Designing a minibinder for a CheY-like chemotaxis protein

The target is a CheY-like chemotaxis protein from Silicimonas algicola, possibly one domain of it: MTDEPLTILAVEDEALIAMELEDLLKDLGHNVMGPASTPAAAIELLQSRKPDVAVVDANLAGKSAQPVVDALKDAGVPVILASGYEPNELKQFGLEGLLVSKPYRAKDLARALEHVLRSGKD

The starting binder has 70 residues: QPPPEDYDYTIAVRYRNPDDPLDSRIAAVRVRKGGKPLSDADIDAIVDWVVENVFGLDDRSGVTVRTRRN

This is the structural model for those sequences.
């Protein structure tokens, strides 16, 4: 169970972060599908291949990820949602605006993957 | 698809411990500069803040940084 490679669909609108997330998931021993940068691209990929699980950014370029989450649920694919925040402390840098998107921690992803696979067997 | 983000830059910050794949962290910072350049000093200050406050690390050991203009 914990030793089996998964095929993970990653849905992340930021190309640099998608690349780093793909690398992180590969370091955990998994295969990555996509990454897809938009809900439409993710849904299109899902029509061709079924991943074991998806990691989805809850906010894709300011838009809700709900359409892709709904499509994944309809296909029977478990979903791990990632969220982010805008810390007030970064305003002190004198920049016009900052957004810290969705930190990913490998330990949290590994734990979520294990939980999702165990729950999906029921 | 929807209108573009009005953020000018993205800073991707990755922490990796090569001895422990479970000890890896990723964050992105999207920055609005209104068309002005993002200086090296700006990047350093933001990265230091992420390393300390988002990652909870004492220094940049194991940290890599990539910057992209959108």
């Amino acid at each position: 169970m914990t030793d089996e490679p998964l095929t993970i669909l990653a849905v992340e609108d930021e190309a640099l972060i998608a690349m780093e997330l793909e690398d992180l998931l590969k370091d955990l021993g998994h295969n990555v599908m996509g990454p897809a940068s938009t809900p439409a691209a993710a849904i299109e990929l899902l029509q061709s291949r079924k991943p074991d699980v998806a990691v989805v950014d809850a906010n894709l370029a300011g838009k809700s990820a709900q359409p892709v989450v709904d499509a994944l649920k309809d296909a029977g694919v478990p979903v791990i949602l990632a969220s982010g925040y805008e810390p007030n402390e970064l305003k002190q840098f004198g920049l016009e605006g900052l957004l810290v998107s969705k930190p990913y921690r490998a330990k949290d992803l590994a734990r979520a993957l294990e939980h999702v696979l165990r729950s999906g067997k029921d | 698809q929807p209108p573009p983000e009005d953020y000018d830059y993205t800073i991707a910050v990755r922490y990796r411990n090569p001895d422990d794949p479970l000890d890896s962290r990723i964050a992105a910072v999207r920055v609005r500069k209104g068309g002005k350049p993002l200086s090296d000093a700006d990047i350093d200050a933001i990265v230091d803040w992420v390393v300390e406050n988002v990652f909870g690390l004492d220094d940049r050991s194991g940290v890599t940084v990539r910057t992209r203009r959108n």

The site includes a target helix bearing Leu16, Ile17, Glu20, Leu24 and Asp27, and a stretch from Glu96 to Lys107 that hydrogen-bonds to the backbone of the binder's second strand. All structures and binding effects here come from computation, not experiment. Each design mutates the best binder so far, called the parent sequence. Residues belong to the binder unless assigned to the target.

With isoleucine in place of Ala12 and lysine in place of Ile26, is the binder predicted to become less sticky?

Result: Yes, less sticky in the model. No reliable pose emerges. In the parent, first-strand Ala12 touches target Leu16, and second-strand Ile26 nestles among target Ile17, Glu20, Leu21, Leu24 and Tyr104. Burying a charge in that mostly oily patch is probably costly, though crowding at position 12 could contribute.

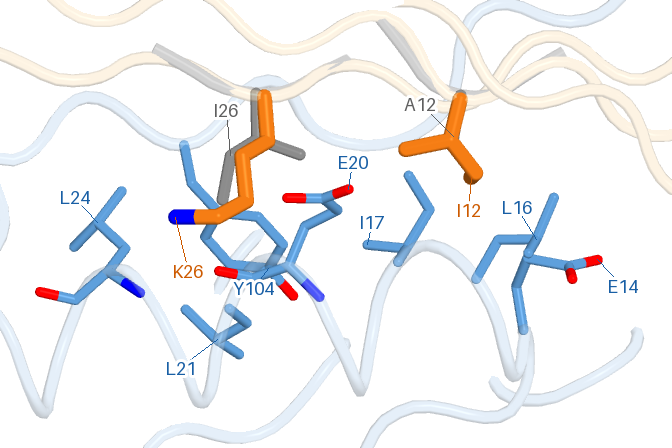
Lys26 and Ile12 laid onto the parent's pose near target Leu16, Leu21 and Tyr104, with old side chains gray, new ones orange and target residues blue. These views use one predicted model apiece and draw its polar contacts as dashes; a bond that most other predictions lack is treated as absent in the text.

Does phenylalanine in place of Ala45 reduce the predicted affinity?

Result: Yes, it seems to decrease. Both side chains touch target Phe93 from the binder's helix, but with the ring, Ile26 loses target Ile17 and Arg32 loses a backbone hydrogen bond to target Gly97. The extra bulk may nudge the binder out of position.

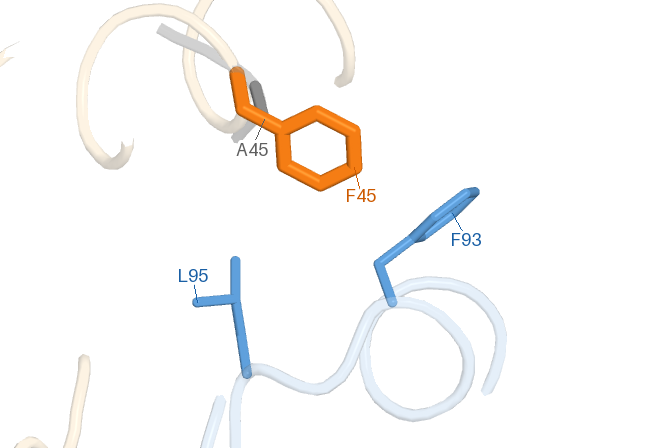
Phenylalanine in place of Ala45, beside target Phe93 and Leu95.

How does a design with tyrosines in place of Arg25 and Arg30 compare with the parent in predicted affinity?

Result: It outperforms the parent in the model. Both positions lie in the second strand. Tyr25 still rests against target Arg105, without arginine's like charge. Tyr30 gives up a salt bridge to target Asp13 but keeps its packing and backbone bond with target Leu99. Relief of repulsion is a plausible reason, although neither mutation is tested alone. Both are carried forward.

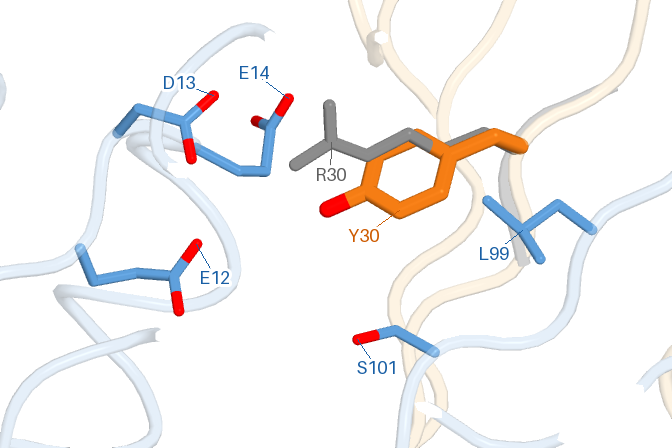
Tyrosine in place of Arg30, near target Asp13, Glu14 and Leu99.

Is it true that tyrosine in place of Leu22 would leave predicted binding unaffected?

Result: Yes, essentially unaffected in the calculation. This loop residue keeps touching target Leu28 and Lys107, adding contact with target Ala110 and a backbone bond to that lysine. The ring fits without evident benefit, so leucine stays.

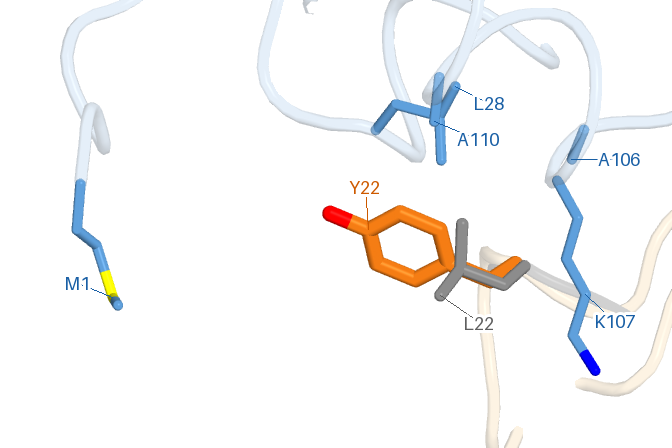
Tyrosine in place of Leu22, near target Leu28, Lys107 and Ala110.

Is a design with proline in place of Arg16 and lysine in place of Arg68 predicted to bind more strongly than the parent?

Result: No, it is expected to be far weaker. In the third strand, Lys68 preserves the salt bridge to target Glu14 and contact with target Leu16. In the first, Pro16 abandons the salt bridge to target Asp27. Proline also lacks the backbone hydrogen that strands use for pairing, making it the likelier cause.

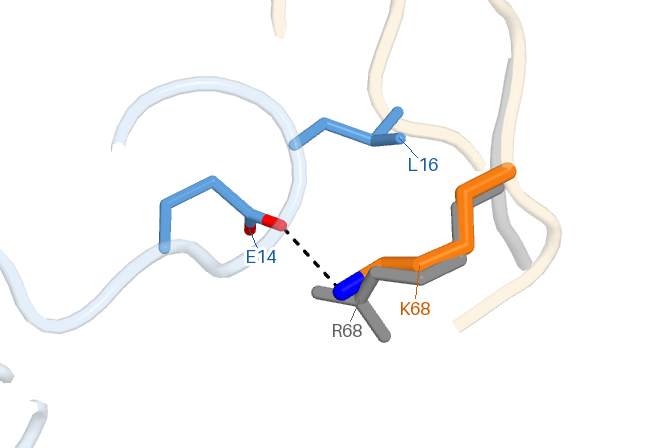
Lysine in place of Arg68, beside target Glu14 and Leu16.

With alanine in place of Tyr25 and valine in place of Ile43, does the modelled binder become less sticky?

Result: No, about equally sticky by prediction. Ala25 still touches target Arg105, and helix position 43 makes no lasting target contact with either side chain. The ring at 25 looks dispensable, but the parent stands.

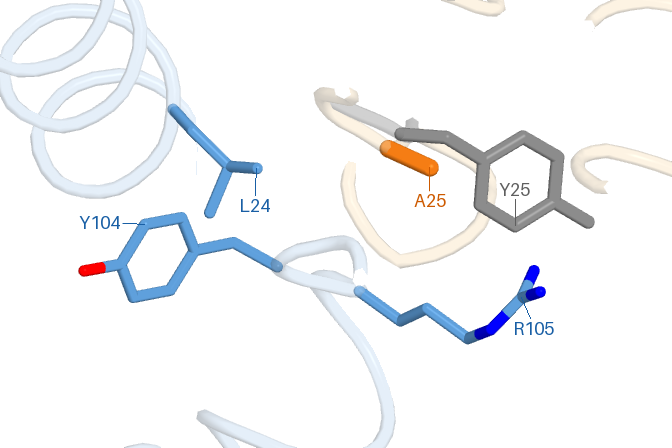
Alanine in place of Tyr25, near target Tyr104 and Arg105.

Does phenylalanine in place of Tyr25 lower the computed affinity?

Result: No, it seems steady. Phenylalanine lies against target Arg105 as tyrosine does, suggesting that the hydroxyl contributes little. The mutation is not kept.

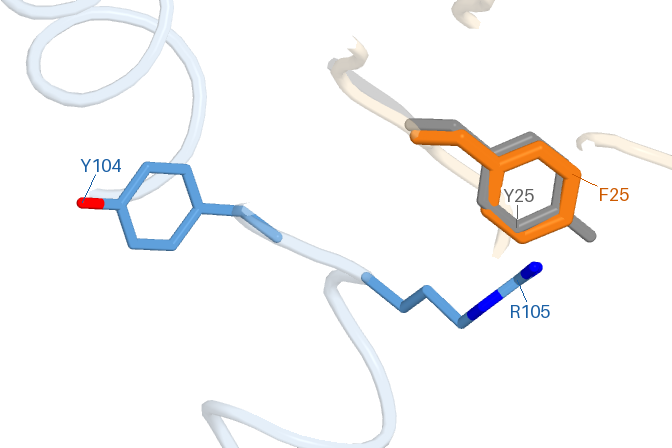
Phenylalanine in place of Tyr25, beside target Tyr104 and Arg105.

How does tyrosine in place of Ala28 compare with the parent in expected affinity?

Result: It falls short in the prediction. Second-strand Ala28 touches target Ile17 and bonds to the backbone of target Ser101. Tyrosine keeps both and reaches target Tyr85, while Thr10 loses a hydrogen bond to target Glu14. A large ring may strain this snug spot despite the added contact.

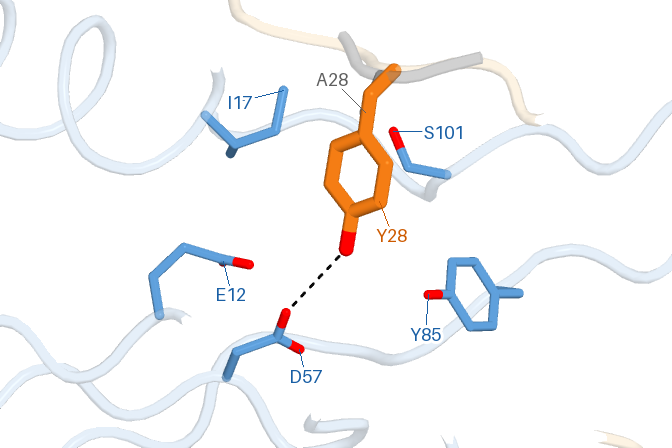
Tyrosine in place of Ala28, among target Ile17, Tyr85 and Ser101.

Would lysine in place of Pro3 leave modelled binding unaffected?

Result: Yes, the prediction is essentially unchanged. In the N-terminal loop, proline only grazes target Ala61 and Gly62, and lysine grazes just the glycine. The new charge finds no partner, and proline stays.

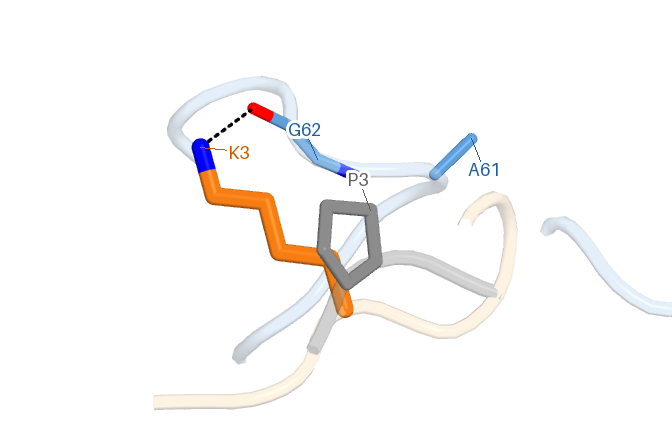
Lysine in place of Pro3, near target Ala61 and Gly62.

Does valine in place of Ser24 make a stronger predicted binder than the parent?

Result: No, a far weaker one in the model. Second-strand Ser24 makes a backbone bond with target Ala106, whereas the valine design has no dependable pose. A branched side chain may not fit where the backbones meet, but without a pose that is conjecture.

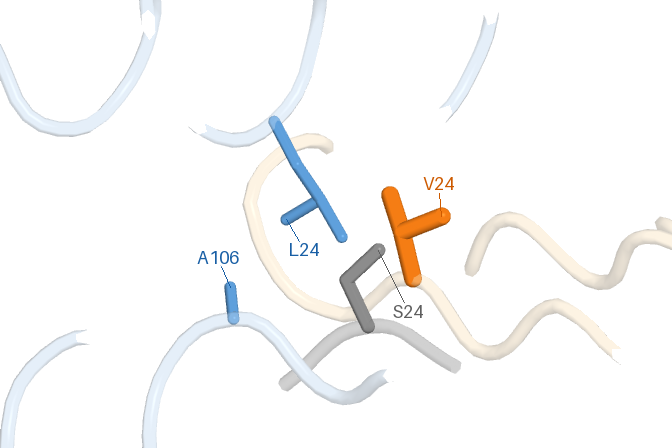
Valine in place of Ser24, with target Leu24 and Ala106.

With serine in place of Ala28 and isoleucine in place of Tyr30, is the binder expected to become less sticky?

Result: Yes, less sticky by calculation. Ser28 adds a hydrogen bond to target Ser101 but puts a polar group beside oily target Ile17. Ile30 keeps the backbone bond to target Leu99 but no longer packs against it. Either change could be responsible.

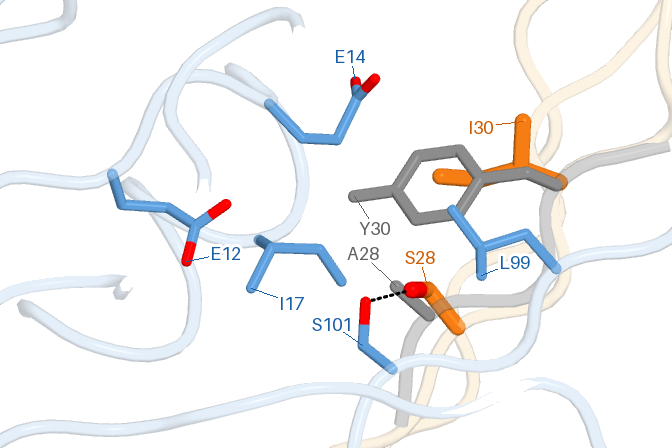
Ile30 and Ser28, near target Ile17, Leu99 and Ser101.

Do phenylalanine in place of Arg16 and lysine in place of Arg66 reduce the modelled affinity?

Result: Yes, it seems to decrease sharply. Third-strand Lys66 retains the salt bridge to target Glu20 and contact with target Leu16. Phe16 touches target Asp27 but cannot pair with its charge. Suspicion again falls on position 16, though a second mutation clouds the comparison.

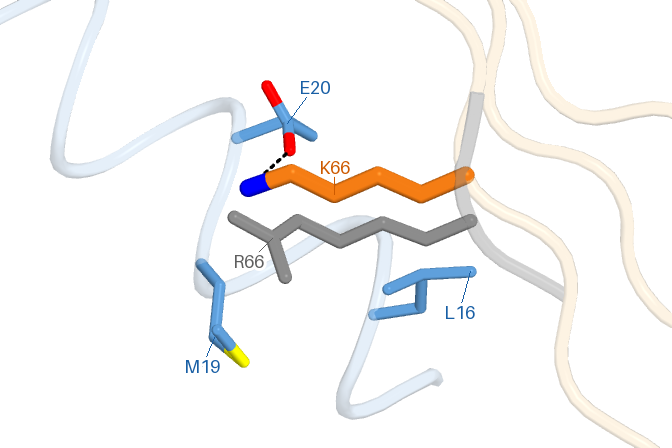
Lysine in place of Arg66, near target Leu16, Met19 and Glu20.

How does tryptophan in place of Tyr25 compare with the parent in computed affinity?

Result: The predictions match closely. The larger ring touches target Pro103 as well as Arg105, while Val54 loses its hydrogen bond to that arginine. Tyrosine stays, and size seems to matter little among the uncharged residues tried here.

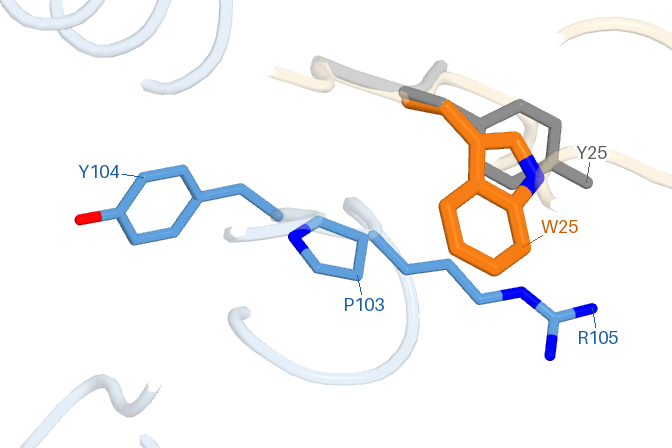
Tryptophan in place of Tyr25, beside target Pro103 and Arg105.

Is it true that isoleucine in place of Pro4 would leave expected binding unaffected?

Result: No, predicted binding rises. Proline has no lasting target contact, isoleucine merely brushes target Asp13, and Tyr30 stops packing against target Leu99. These contacts do not explain the gain, though removing a rigid proline might let the N-terminal loop settle better. Ile4 joins the parent sequence.

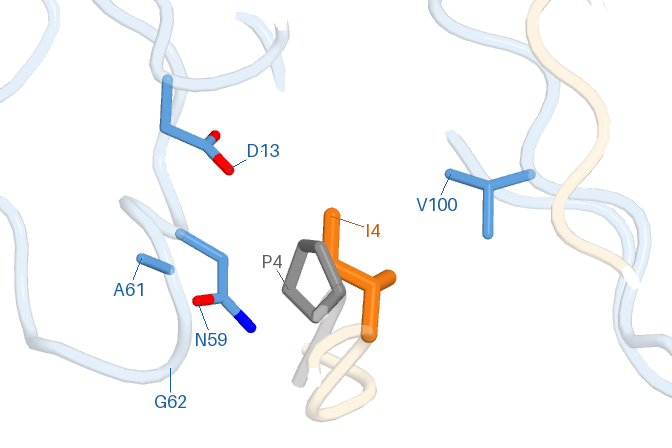
Isoleucine in place of Pro4, near target Asp13, Asn59 and Ala61.

Is the design with tyrosine in place of Arg16 a stronger predicted binder than the parent?

Result: No, far weaker in the calculation. Tyrosine touches target Asp27, but the salt bridge is gone. Here the mutation stands alone, and it agrees with the proline and phenylalanine designs: this position appears to need its positive charge.

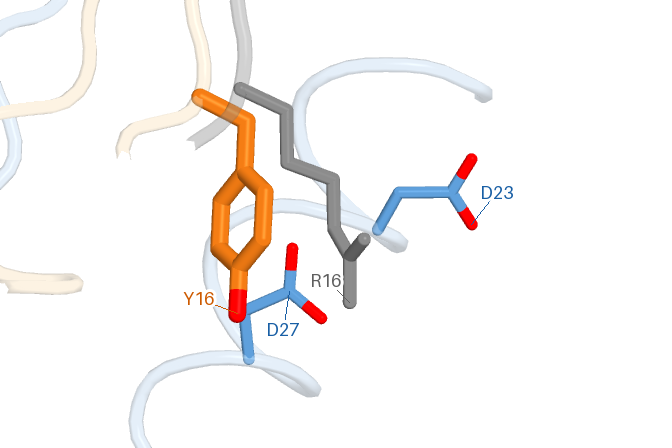
Tyrosine in place of Arg16, near target Asp23 and Asp27.

With proline in place of Arg14 and phenylalanine in place of Tyr30, is the binder computed to become less sticky?

Result: Yes, less sticky in the model. First-strand Arg14 forms salt bridges with target Glu20, Asp23 and Asp27, whereas proline only touches the glutamate. Phe30 packs against target Glu14 and Leu99, gaining on the tyrosine's glancing contacts. The lost charge pairing or a distorted strand probably dominates, though the mutations are not separated.

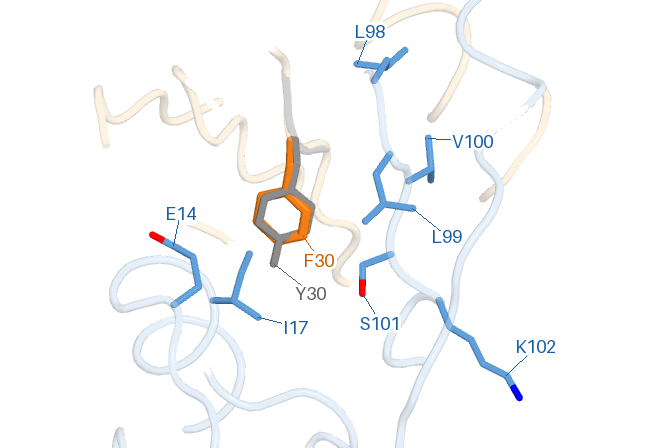
Phenylalanine in place of Tyr30, near target Glu14, Ile17 and Leu99.

Does serine in place of Gln1 reduce the expected affinity?

Result: No, predicted affinity increases. Glutamine hardly reaches target Asn59. Serine hydrogen-bonds to target Asp13 through its side chain, and to target Asp13, Asn59, Ala61, Gly62 and Tyr85 through its backbone. Pro2 also settles against target Leu99. A small polar residue apparently lets the chain's tip tuck in, and Ser1 is carried forward.

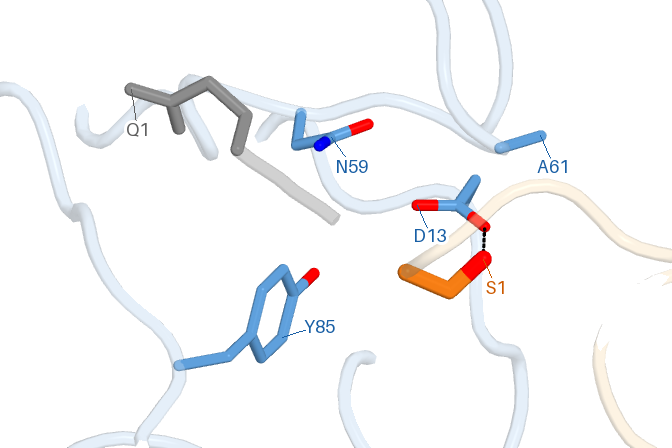
Serine in place of Gln1 near target Asp13, Asn59, Ala61 and Tyr85, with the earlier binder laid onto the new pose.

How does a design with methionine in place of Leu22 and valine in place of Ala28 compare with the parent in modelled affinity?

Result: It falls far short in the prediction. Met22 keeps leucine's contacts and adds target Ala110, much as the tolerated tyrosine did. Val28 still touches target Ile17 but loses a hydrogen bond to target Ser101, while Ser1 and Pro2 lose target Tyr85. Crowding at 28 is the likelier cause, though unproven.

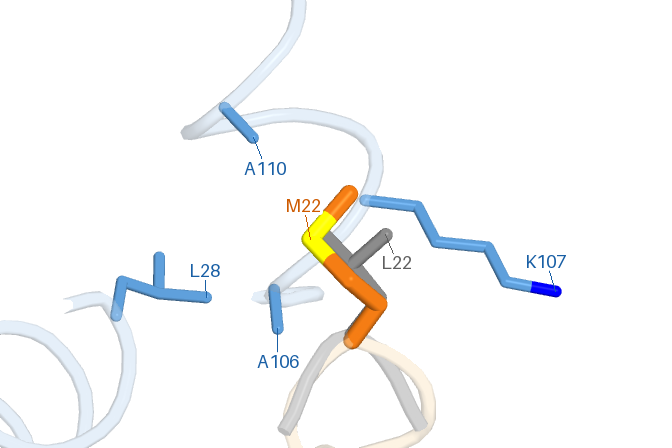
Methionine in place of Leu22, near target Leu28, Lys107 and Ala110.

Would lysine in place of Tyr30 and glutamate in place of Lys33 leave predicted binding unaffected?

Result: No, computed binding drops steeply. Lys30 trades packing against target Tyr85 for a salt bridge to target Asp13, while Ser1 loses its bonds to that aspartate and to target Asn59. Loop residue Glu33 loses lysine's faint contact with target Leu95 and Glu96. Lys30 may displace the N-terminus, and Glu33 may be repelled by target Glu96.

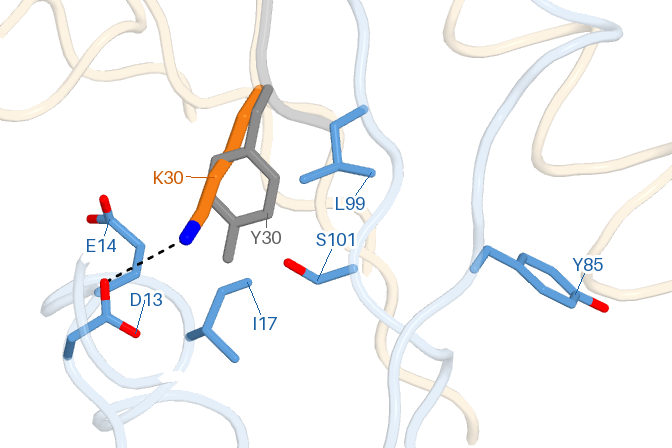
Lysine in place of Tyr30, near target Asp13, Tyr85 and Leu99.

The best design carries Ser1, Ile4, Tyr25 and Tyr30, and is predicted to bind far better than the start, with a confidently modelled interface: SPPIEDYDYTIAVRYRNPDDPLDSYIAAVYVRKGGKPLSDADIDAIVDWVVENVFGLDDRSGVTVRTRRN

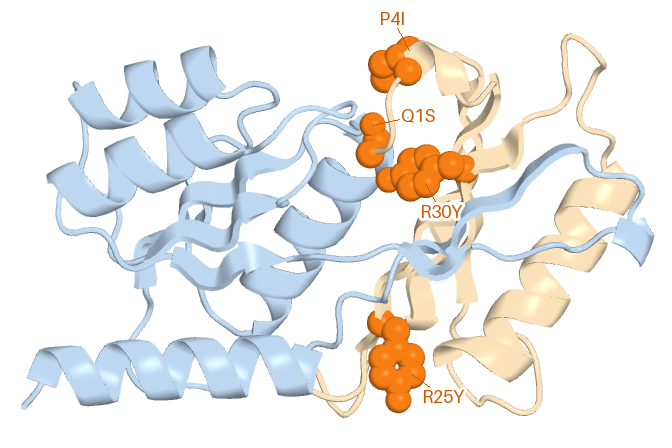
The final complex, with the target pale blue, the binder pale orange and side chains that differ from the start as orange spheres.

The predictions favor a binder whose second strand pairs with the target backbone between Gly97 and Ala106, with hydrophobic Ile26 against target Leu21, Leu24 and Tyr104. They favor positive charge facing the target's acidic helix, most clearly Arg16 at target Asp27, and probably Arg14 beside it. Arg66 and Arg68 add salt bridges to target Glu20 and Glu14. At the N-terminus, they favor small, polar Ser1 bonding around target Asp13, and isoleucine over proline at 4.

They also favor keeping Ser24, Ala28 and Ala45 small, since every design that enlarges one fares worse. Position 25, beside target Arg105, accepts uncharged side chains from alanine to tryptophan, and tyrosine is the best-supported choice at 30. The changes to avoid are neutralizing Arg16, adding bulk at tight spots and, more tentatively, putting proline in the first strand or lysine at 26 or 30.